Q: The target is a DUF1440 domain-containing protein from Saccharopolyspora.

Target sequence: MTHLLRGLAAGAAGTTALNTATYLDMVLRGRPASSTPEETVRSAERIANTSLGSEAAESAGENRRTGVGALLGIGSGLGAGLLHALLRHRLPHAPGPLLALATAAAANAISVVPMTALGVTQPRSWPASSWASDLIPHFVFGVVTAATYDLLGPRSGH

Starting minibinder: NDDEVERDTIIFRFMQLYFDQQLFLIMKKGGGEETERELFETITKLLKFNKYMAKRFLKYKEQ

Backbone model:
């Protein structure tokens, strides 16, 4: 099995686990959904001088922005899975927890750096609770991605 | 064999994305007791599927 296929499958599992953790947090604590994915898409639309919806179809435009934001999340999660595959390929003997942490950090940067660059958020102004709400789901991503990648690995011992 | 492992890996990837989409659609409907129940039921199905597939992948490693 190619490390491309392994990486994509691991990233898919990690993305699903991250979203599960986020949705459980929203349900169990009753907290609102972050509008940050939609705001990132709106900022990109302004920079690209385009729109995913007209004013006359405002609810349809908002649904499209929500959908594009979700696809960006899936894409970045798959990309981080491929990065994990590359890291494990280059570092076949590295401790699993180290690579899980590196993958979590990369996934976190992939999500936060573009939003900061677009002006959607400012991590320097985040309270400690916002940092925890951001870091914990990305830790879940890194752990699940790393564990899934190793699970999908070749047969050991022969 | 290698063909079975690759097929199962493709299925596993597809099912992860399928469950991710199902969770997204449930959350788009909005909150409420029915939405919470549907979310937990879907998560339970996801966990059962992941457990089943993990057992299959572990068996392939033993062969």
């Amino acid at each position: 099995m190619t490390h491309l296929l392994r990486g994509l499958a691991a990233g898919a599992a990690g993305t699903t686990a991250l979203n599960t953790a986020t949705y459980l947090d929203m349900v169990l604590r009753g907290r609102p959904a972050s509008s940050t994915p939609e705001e990132t898409v709106r900022s990109a639309e302004r920079i690209a001088n385009t729109s995913l919806g007209s004013e006359a179809a405002e609810s349809a435009g908002e649904n499209r922005r929500t959908g594009v934001g979700a696809l960006l999340g899936i894409g970045s999660g798959l990309g981080a899975g491929l990065l994990h595959a590359l890291l494990r390929h280059r570092l076949p003997h590295a401790p699993g927890p180290l690579l899980a942490l590196a993958t979590a950090a990369a996934a976190n940067a992939i999500s936060v750096v573009p939003m900061t660059a677009l002006g959607v958020t400012q991590p320097r102004s985040w309270p400690a609770s916002s940092w925890a709400s951001d870091l914990i789901p990305h830790f879940v991503f890194g752990v699940v991605t790393a564990a899934t990648y190793d699970l999908l690995g070749p047969r050991s011992g022969h | 064999n290698d063909d079975e492992v690759e097929r199962d890996t493709i299925i596993f990837r597809f099912m992860q994305l399928y469950f991710d989409q199902q969770l997204f659609l449930i959350m788009k409907k909005g909150g409420g007791e029915e939405t919470e129940r549907e979310l937990f039921e879907t998560i339970t199905k996801l966990l059962k599927f992941n457990k089943y597939m993990a057992k299959r992948f572990l068996k392939y490693k033993e062969q």

All structures and binding outcomes here are computed rather than measured.

The first variant carries T9I and Q16N in the binder's first helix. Thr9 touches the target's Met1, Leu5 and Leu152, while Gln16 meets its Ala12 and Ala13 and makes a backbone hydrogen bond with its Thr16. How well does this binder bind?

A: Probably better than before, so both edits are kept. Ile9 retains the two target leucines but leaves Met1, and Asn16 preserves glutamine's contacts. A nonpolar side chain may suit the leucines, or a shorter amide the alanines, but their effects cannot be separated.

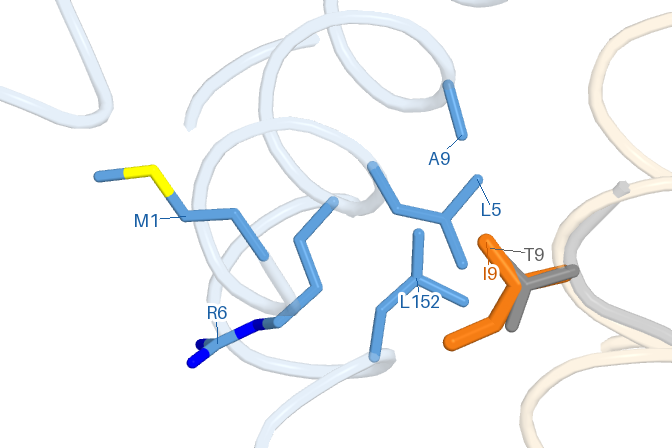
T9I near the target's Met1, Leu5 and Leu152, with the old side chain gray, the new one orange and target residues blue. Dashes in these pictures mark polar contacts in a single prediction; the text follows the consensus of the predictions, so the two can differ.

Q: In the second helix, Glu36 rests against the target's Val27. Is it correct to say that E36R outperforms the running best?

A: Correct, as predicted, and it is carried forward. Arg36 touches the same valine, so the contacts don't explain the gain.

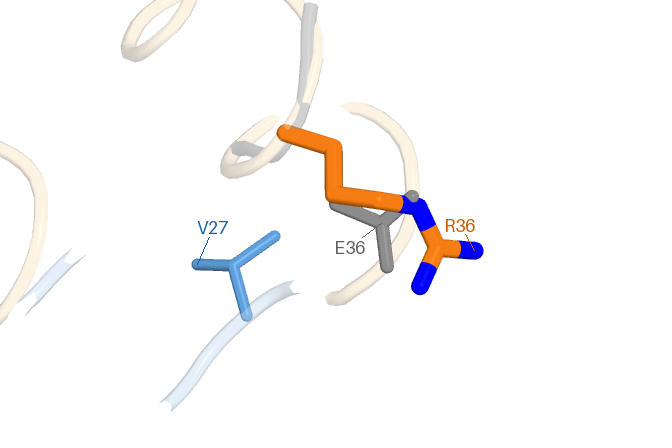
E36R beside the target's Val27.

Q: Arg13 lies against the target's Leu8 and Ala9, and the binder's Glu38 has no lasting contact. Characterise the effect of R13L with E38K.

A: Strongly favourable: predicted binding improves greatly, and both edits stay. Leu13 keeps the same partners and Lys38 remains off the interface, while the binder's Lys61 loses a hydrogen bond to the target's Gly153 backbone. Removing a charge from a greasy patch is a plausible reason, though E38K may contribute.

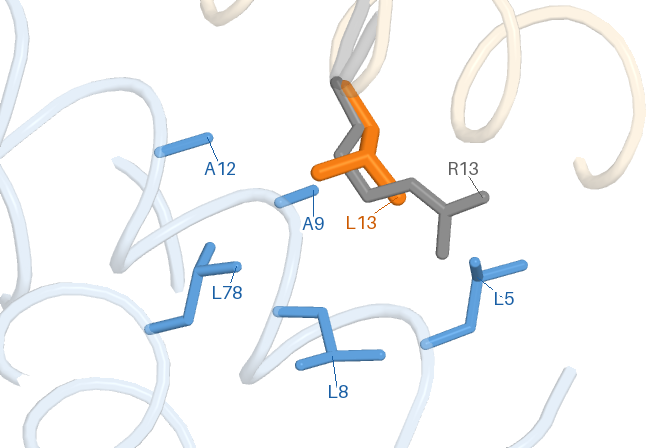
R13L with the target's Leu5, Leu8, Ala9, Ala12 and Leu78.

Q: Arg36 touches the target's Val27, and Leu39 its Tyr23 and Val27. Is R36Y with L39F an improvement or a regression?

A: Neither; it is predicted to perform on par, and is not kept. Tyr36 stays by Val27, and Phe39 adds the target's Leu24, which the binder's Ile43 loses. The rings may simply redistribute the packing.

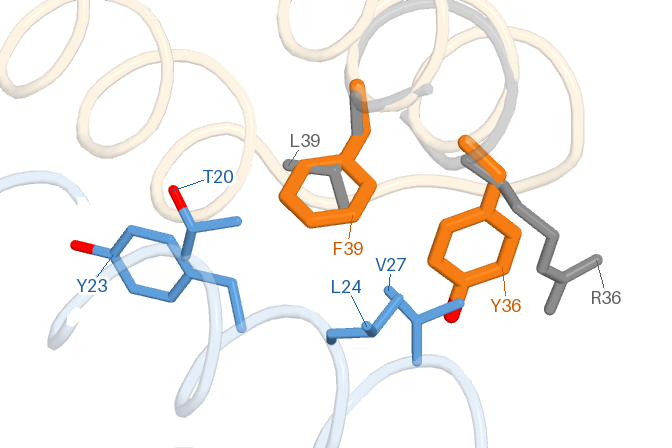
L39F and R36Y with the target's Thr20, Tyr23, Leu24 and Val27.

Q: The binder's Lys51, in the second helix, makes no regular contact with the target. Does K51I gain or lose affinity?

A: Neither; predicted affinity is conserved, and the running best stands. Ile51 is also clear of the target, which probably explains the indifference.

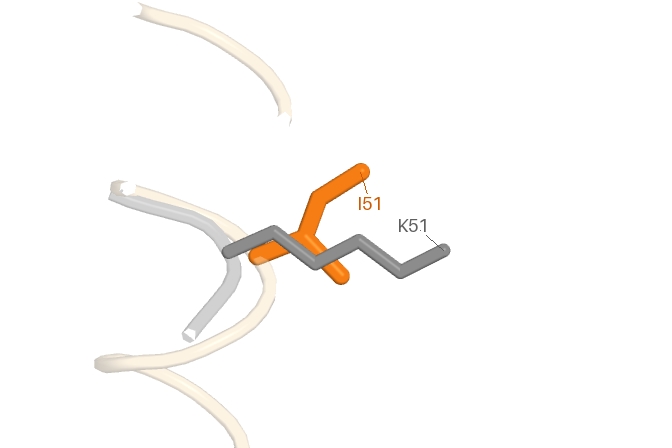
K51I, with no target residue close enough to be drawn.

Q: Asn16 meets the target's Ala12, Ala13 and Thr16, and Leu46 also leans on that threonine. Any binding benefit from N16I with L46F?

A: None. The pair is a predicted liability and is dropped. Ile16 keeps the backbone hydrogen bond but loses Ala13, while Phe46 still touches Thr16. Branching or bulk may fit poorly here, and either edit could be responsible.

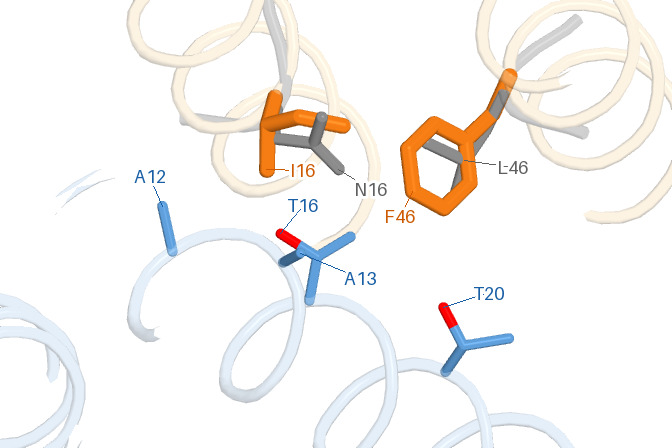
N16I and L46F with the target's Ala12, Ala13, Thr16 and Thr20.

Q: Next come L13F, L23M, F24H and T42V. Leu13 touches the target's Leu8 and Ala9, Leu23 its Thr20 and Tyr23, and Phe24 its Thr66 and Ala70; Thr42 is off the interface. How well does this variant bind?

A: Probably about as well as before, so nothing is adopted. Phe13 extends to the target's Ala12 and Leu78, and Met23 adds its Asn19. His24 gives up both partners and only grazes its Tyr23, while Val42 stays clear. Gains and losses may cancel.

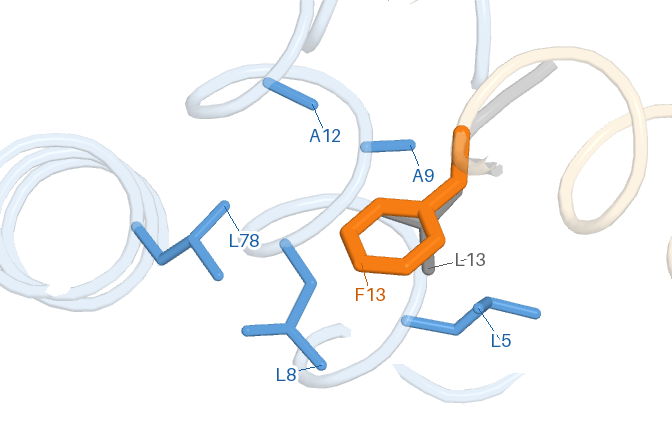
L13F with the target's Leu5, Leu8, Ala9, Ala12 and Leu78.

Q: Glu6 skims the target's Leu5, and Arg36 touches its Val27. Does E6Q with R36F outperform the running best?

A: No; predicted performance is on par, and the pair is set aside. Gln6 only brushes the target's Met1, Thr2 and Leu5, and Phe36 keeps Val27. Both positions seem peripheral enough to accept different chemistry.

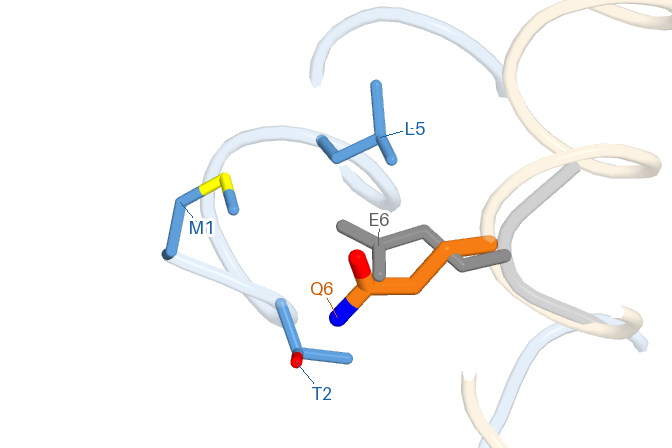
E6Q near the target's Met1, Thr2 and Leu5.

Q: Ile9 sits against the target's Leu5 and Leu152, and Leu23 against its Thr20 and Tyr23. The binder's Val5 and Lys51 have no settled contacts. What is the effect of V5E, I9V, L23M and K51I together?

A: Favourable: predicted binding improves, and all four enter the running best. Val9 reaches the target's Met1 as well as both leucines, and Glu5 lightly touches Met1 and Leu152. Met23 keeps the same partners, and Ile51 has none. Elsewhere, the binder's Gln21 gains the target's Ile74, and Arg36 leaves its Val27. K51I alone was neutral earlier, so a closer fit around Met1 is plausible, but no edit can claim the gain.

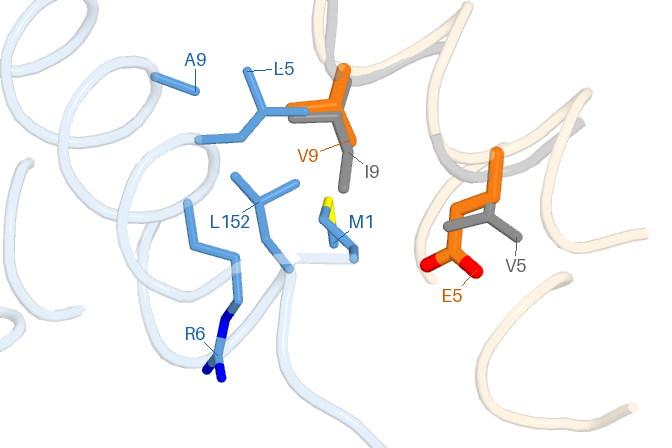
I9V and V5E with the target's Met1, Leu5, Arg6, Ala9 and Leu152.

Q: Val9 now nestles among the target's Met1, Leu5 and Leu152. Is V9W an improvement or a regression?

A: A predicted regression, so valine stays. Trp9 keeps the leucines but trades Met1 for the target's Thr2 and Arg6. Its large ring probably overfills the space and spills toward polar neighbours.

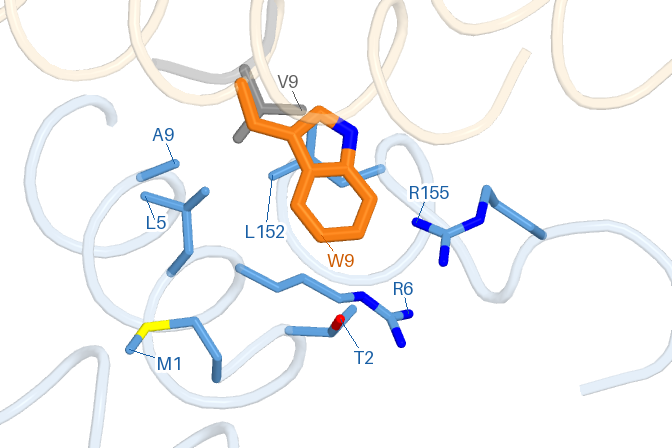
V9W with the target's Met1, Thr2, Leu5, Arg6 and Leu152.

Q: Leu39 contacts the target's Tyr23 and Val27, and Glu62 just reaches its Arg155. Does L39A with E62M gain or lose affinity?

A: It loses predicted affinity and is discarded. Neither new residue holds a contact, although the binder's Arg36 and Phe40 now meet Val27. Its Gln21 also loses the target's Ile74, and Met23 the target's Thr20. Alanine probably leaves a hydrophobic gap, and losing the acid near Arg155 may cost something too.

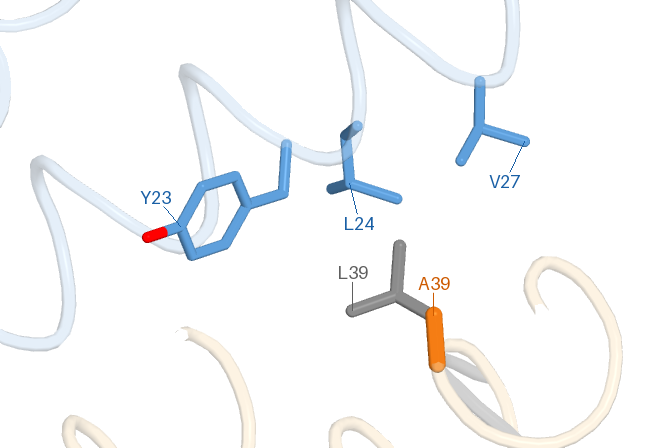
L39A with the target's Tyr23, Leu24 and Val27.

Q: Ala54 grazes the target's Leu151, and Gln63, at the binder's tip, makes a backbone hydrogen bond with its Arg155. Any benefit from A54N with Q63W?

A: None; the pair is predicted to hurt binding and is left behind. Asn54 presses a polar amide against Leu151, and Trp63 loses the hydrogen bond, only brushing Arg155. The binder's Gln21 also leaves the target's Ile74. Any of these could account for the decline.

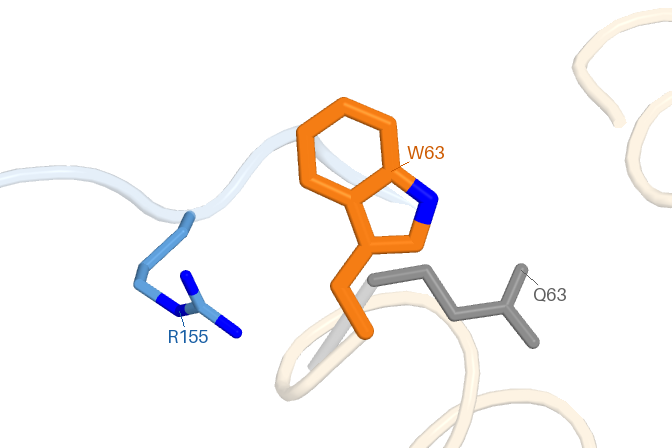
Q63W beside the target's Arg155.

Q: Val9 touches the target's Met1, Leu5 and Leu152, with Glu62 faintly contacting its Arg155. After V9L and E62S, how well does the binder bind?

A: Probably less well, so neither is kept. Leu9 exchanges Met1 for the target's Arg6, Ser62 loses touch, and the binder's Glu6 leaves the target's Leu5. Like tryptophan, leucine may reach too far. However, both variants that replace Glu62 fare worse, so that edit may share the blame.

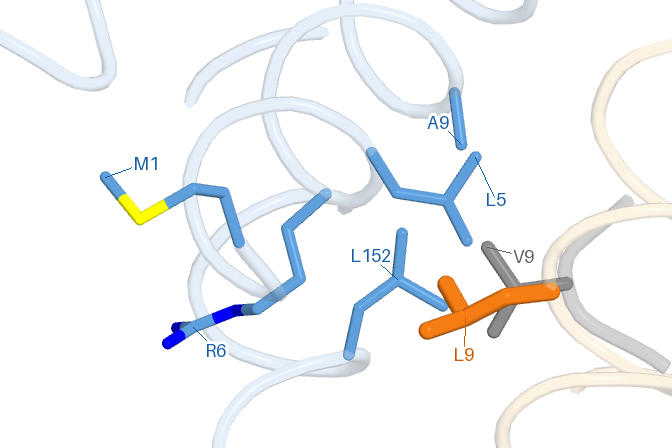
V9L with the target's Met1, Leu5, Arg6, Ala9 and Leu152.

Q: Consider F12R, N16Y, D20Q and M27L. Phe12 covers the target's Ala9, Ala13 and Thr148, and Asn16 meets its Ala12, Ala13 and Thr16. Asp20 touches that threonine and hydrogen-bonds to the target's Asn19, while Met27 contacts its Tyr23, Met26 and Val27. Does this variant outperform the running best?

A: No; it is predicted to underperform badly and is dropped. The modelled placement is too uncertain to describe new contacts. A charge at 12 or a large ring at 16 could disrupt packing against the target's alanines, but that is only an inference.

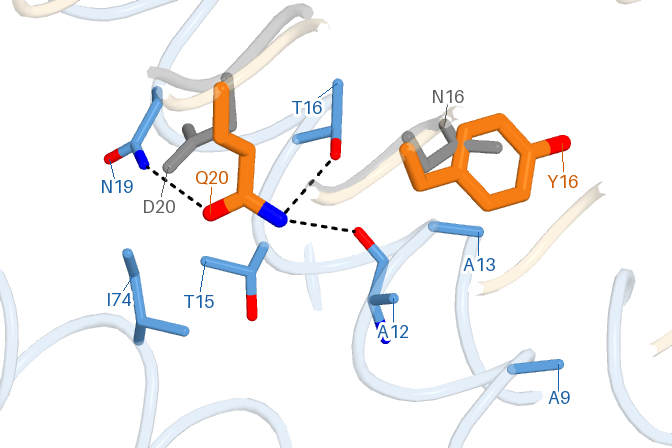
D20Q and N16Y with the target's Ala12, Ala13, Thr16, Asn19 and Ile74.

Q: Leu13 rests on the target's Leu8 and Ala9. Characterise the effect of L13M.

A: Neutral: predicted binding is essentially unaltered, and leucine stays. Met13 has the same partners, though the binder's Asn16 loses the target's Ala12 and Arg36 regains its Val27. The patch seems to accept several hydrophobic shapes.

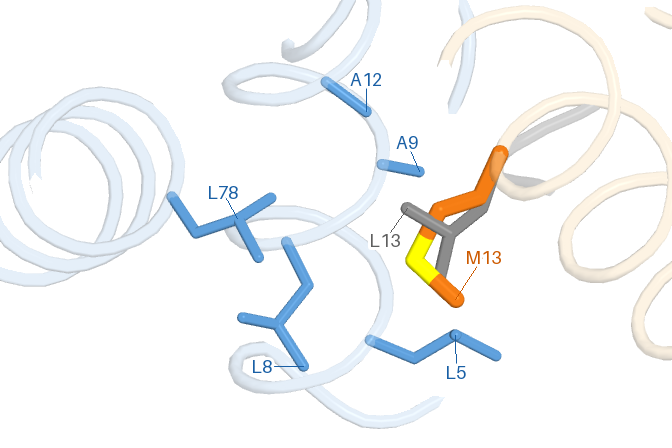
L13M with the target's Leu5, Leu8, Ala9, Ala12 and Leu78.

Q: Asp20 lies against the target's Thr16 and hydrogen-bonds to its Asn19. Is D20H an improvement or a regression?

A: A predicted regression, and it is not adopted. His20 still bonds to Asn19 but shifts from Thr16 to the target's Ile74. The binder's Gln21 loses that isoleucine, and Phe24 loses the target's Thr66. The ring may crowd its neighbours, so preserving the hydrogen bond appears insufficient.

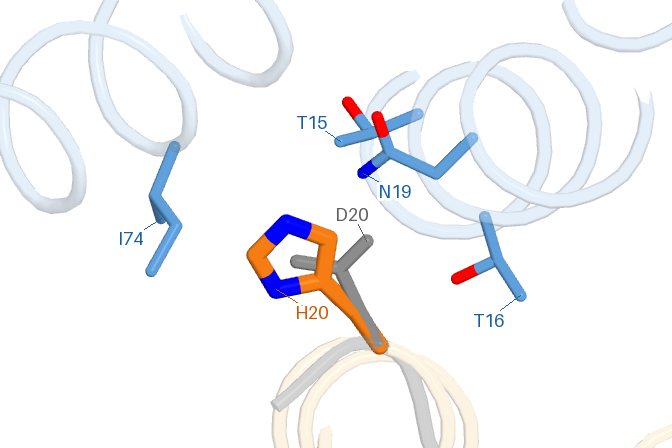
D20H with the target's Thr15, Thr16, Asn19 and Ile74.

Q: Which design is best overall?

A: The one with V5E, T9V, R13L, Q16N, L23M, E36R, E38K and K51I. It has a confidently modelled interface and is predicted to bind far better than the start.

Final sequence: NDDEEERDVIIFLFMNLYFDQQMFLIMKKGGGEETRRKLFETITKLLKFNIYMAKRFLKYKEQ

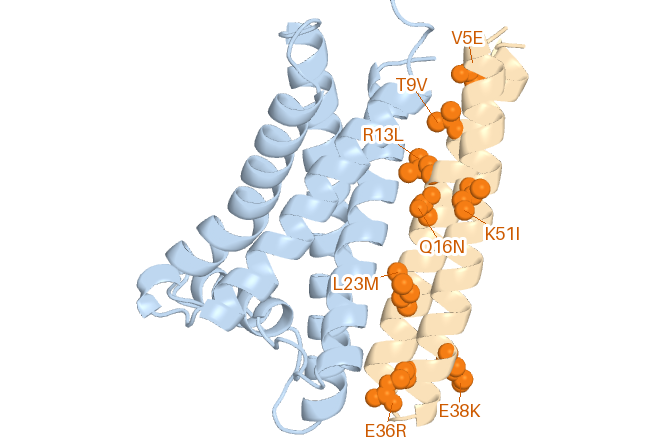
The whole final complex, with the target pale blue, the binder pale orange and side chains that differ from the start as orange spheres.

Q: What does this target want from a binder?

A: The predictions favour mostly hydrophobic contacts from both binder helices. On the first, that means compact valine at 9 against the target's Met1, Leu5 and Leu152, Phe12 over its alanines, and leucine or methionine at 13 by its Leu8. Small polar residues suit the middle: Asn16 by the target's Thr16, and Asp20 bonding to its Asn19.

Further along, the binder's Met23, Met27, Leu39, Phe40 and Ile43 cover the target's Thr20, Tyr23, Leu24 and Val27. The binder's Phe57 and Leu58 meet the target's Leu151, while Lys61 and Gln63 add hydrogen bonds nearby. Several of these were never varied, so their importance is inferred from contacts. Position 36 is favoured as arginine over glutamate and tolerates aromatics.

The clearest things to avoid are tryptophan at 9 and histidine at 20. Combined edits also caution against arginine at 12 or 13, bulk at 16, alanine at 39, and disturbing the binder's tail beside the target's Arg155.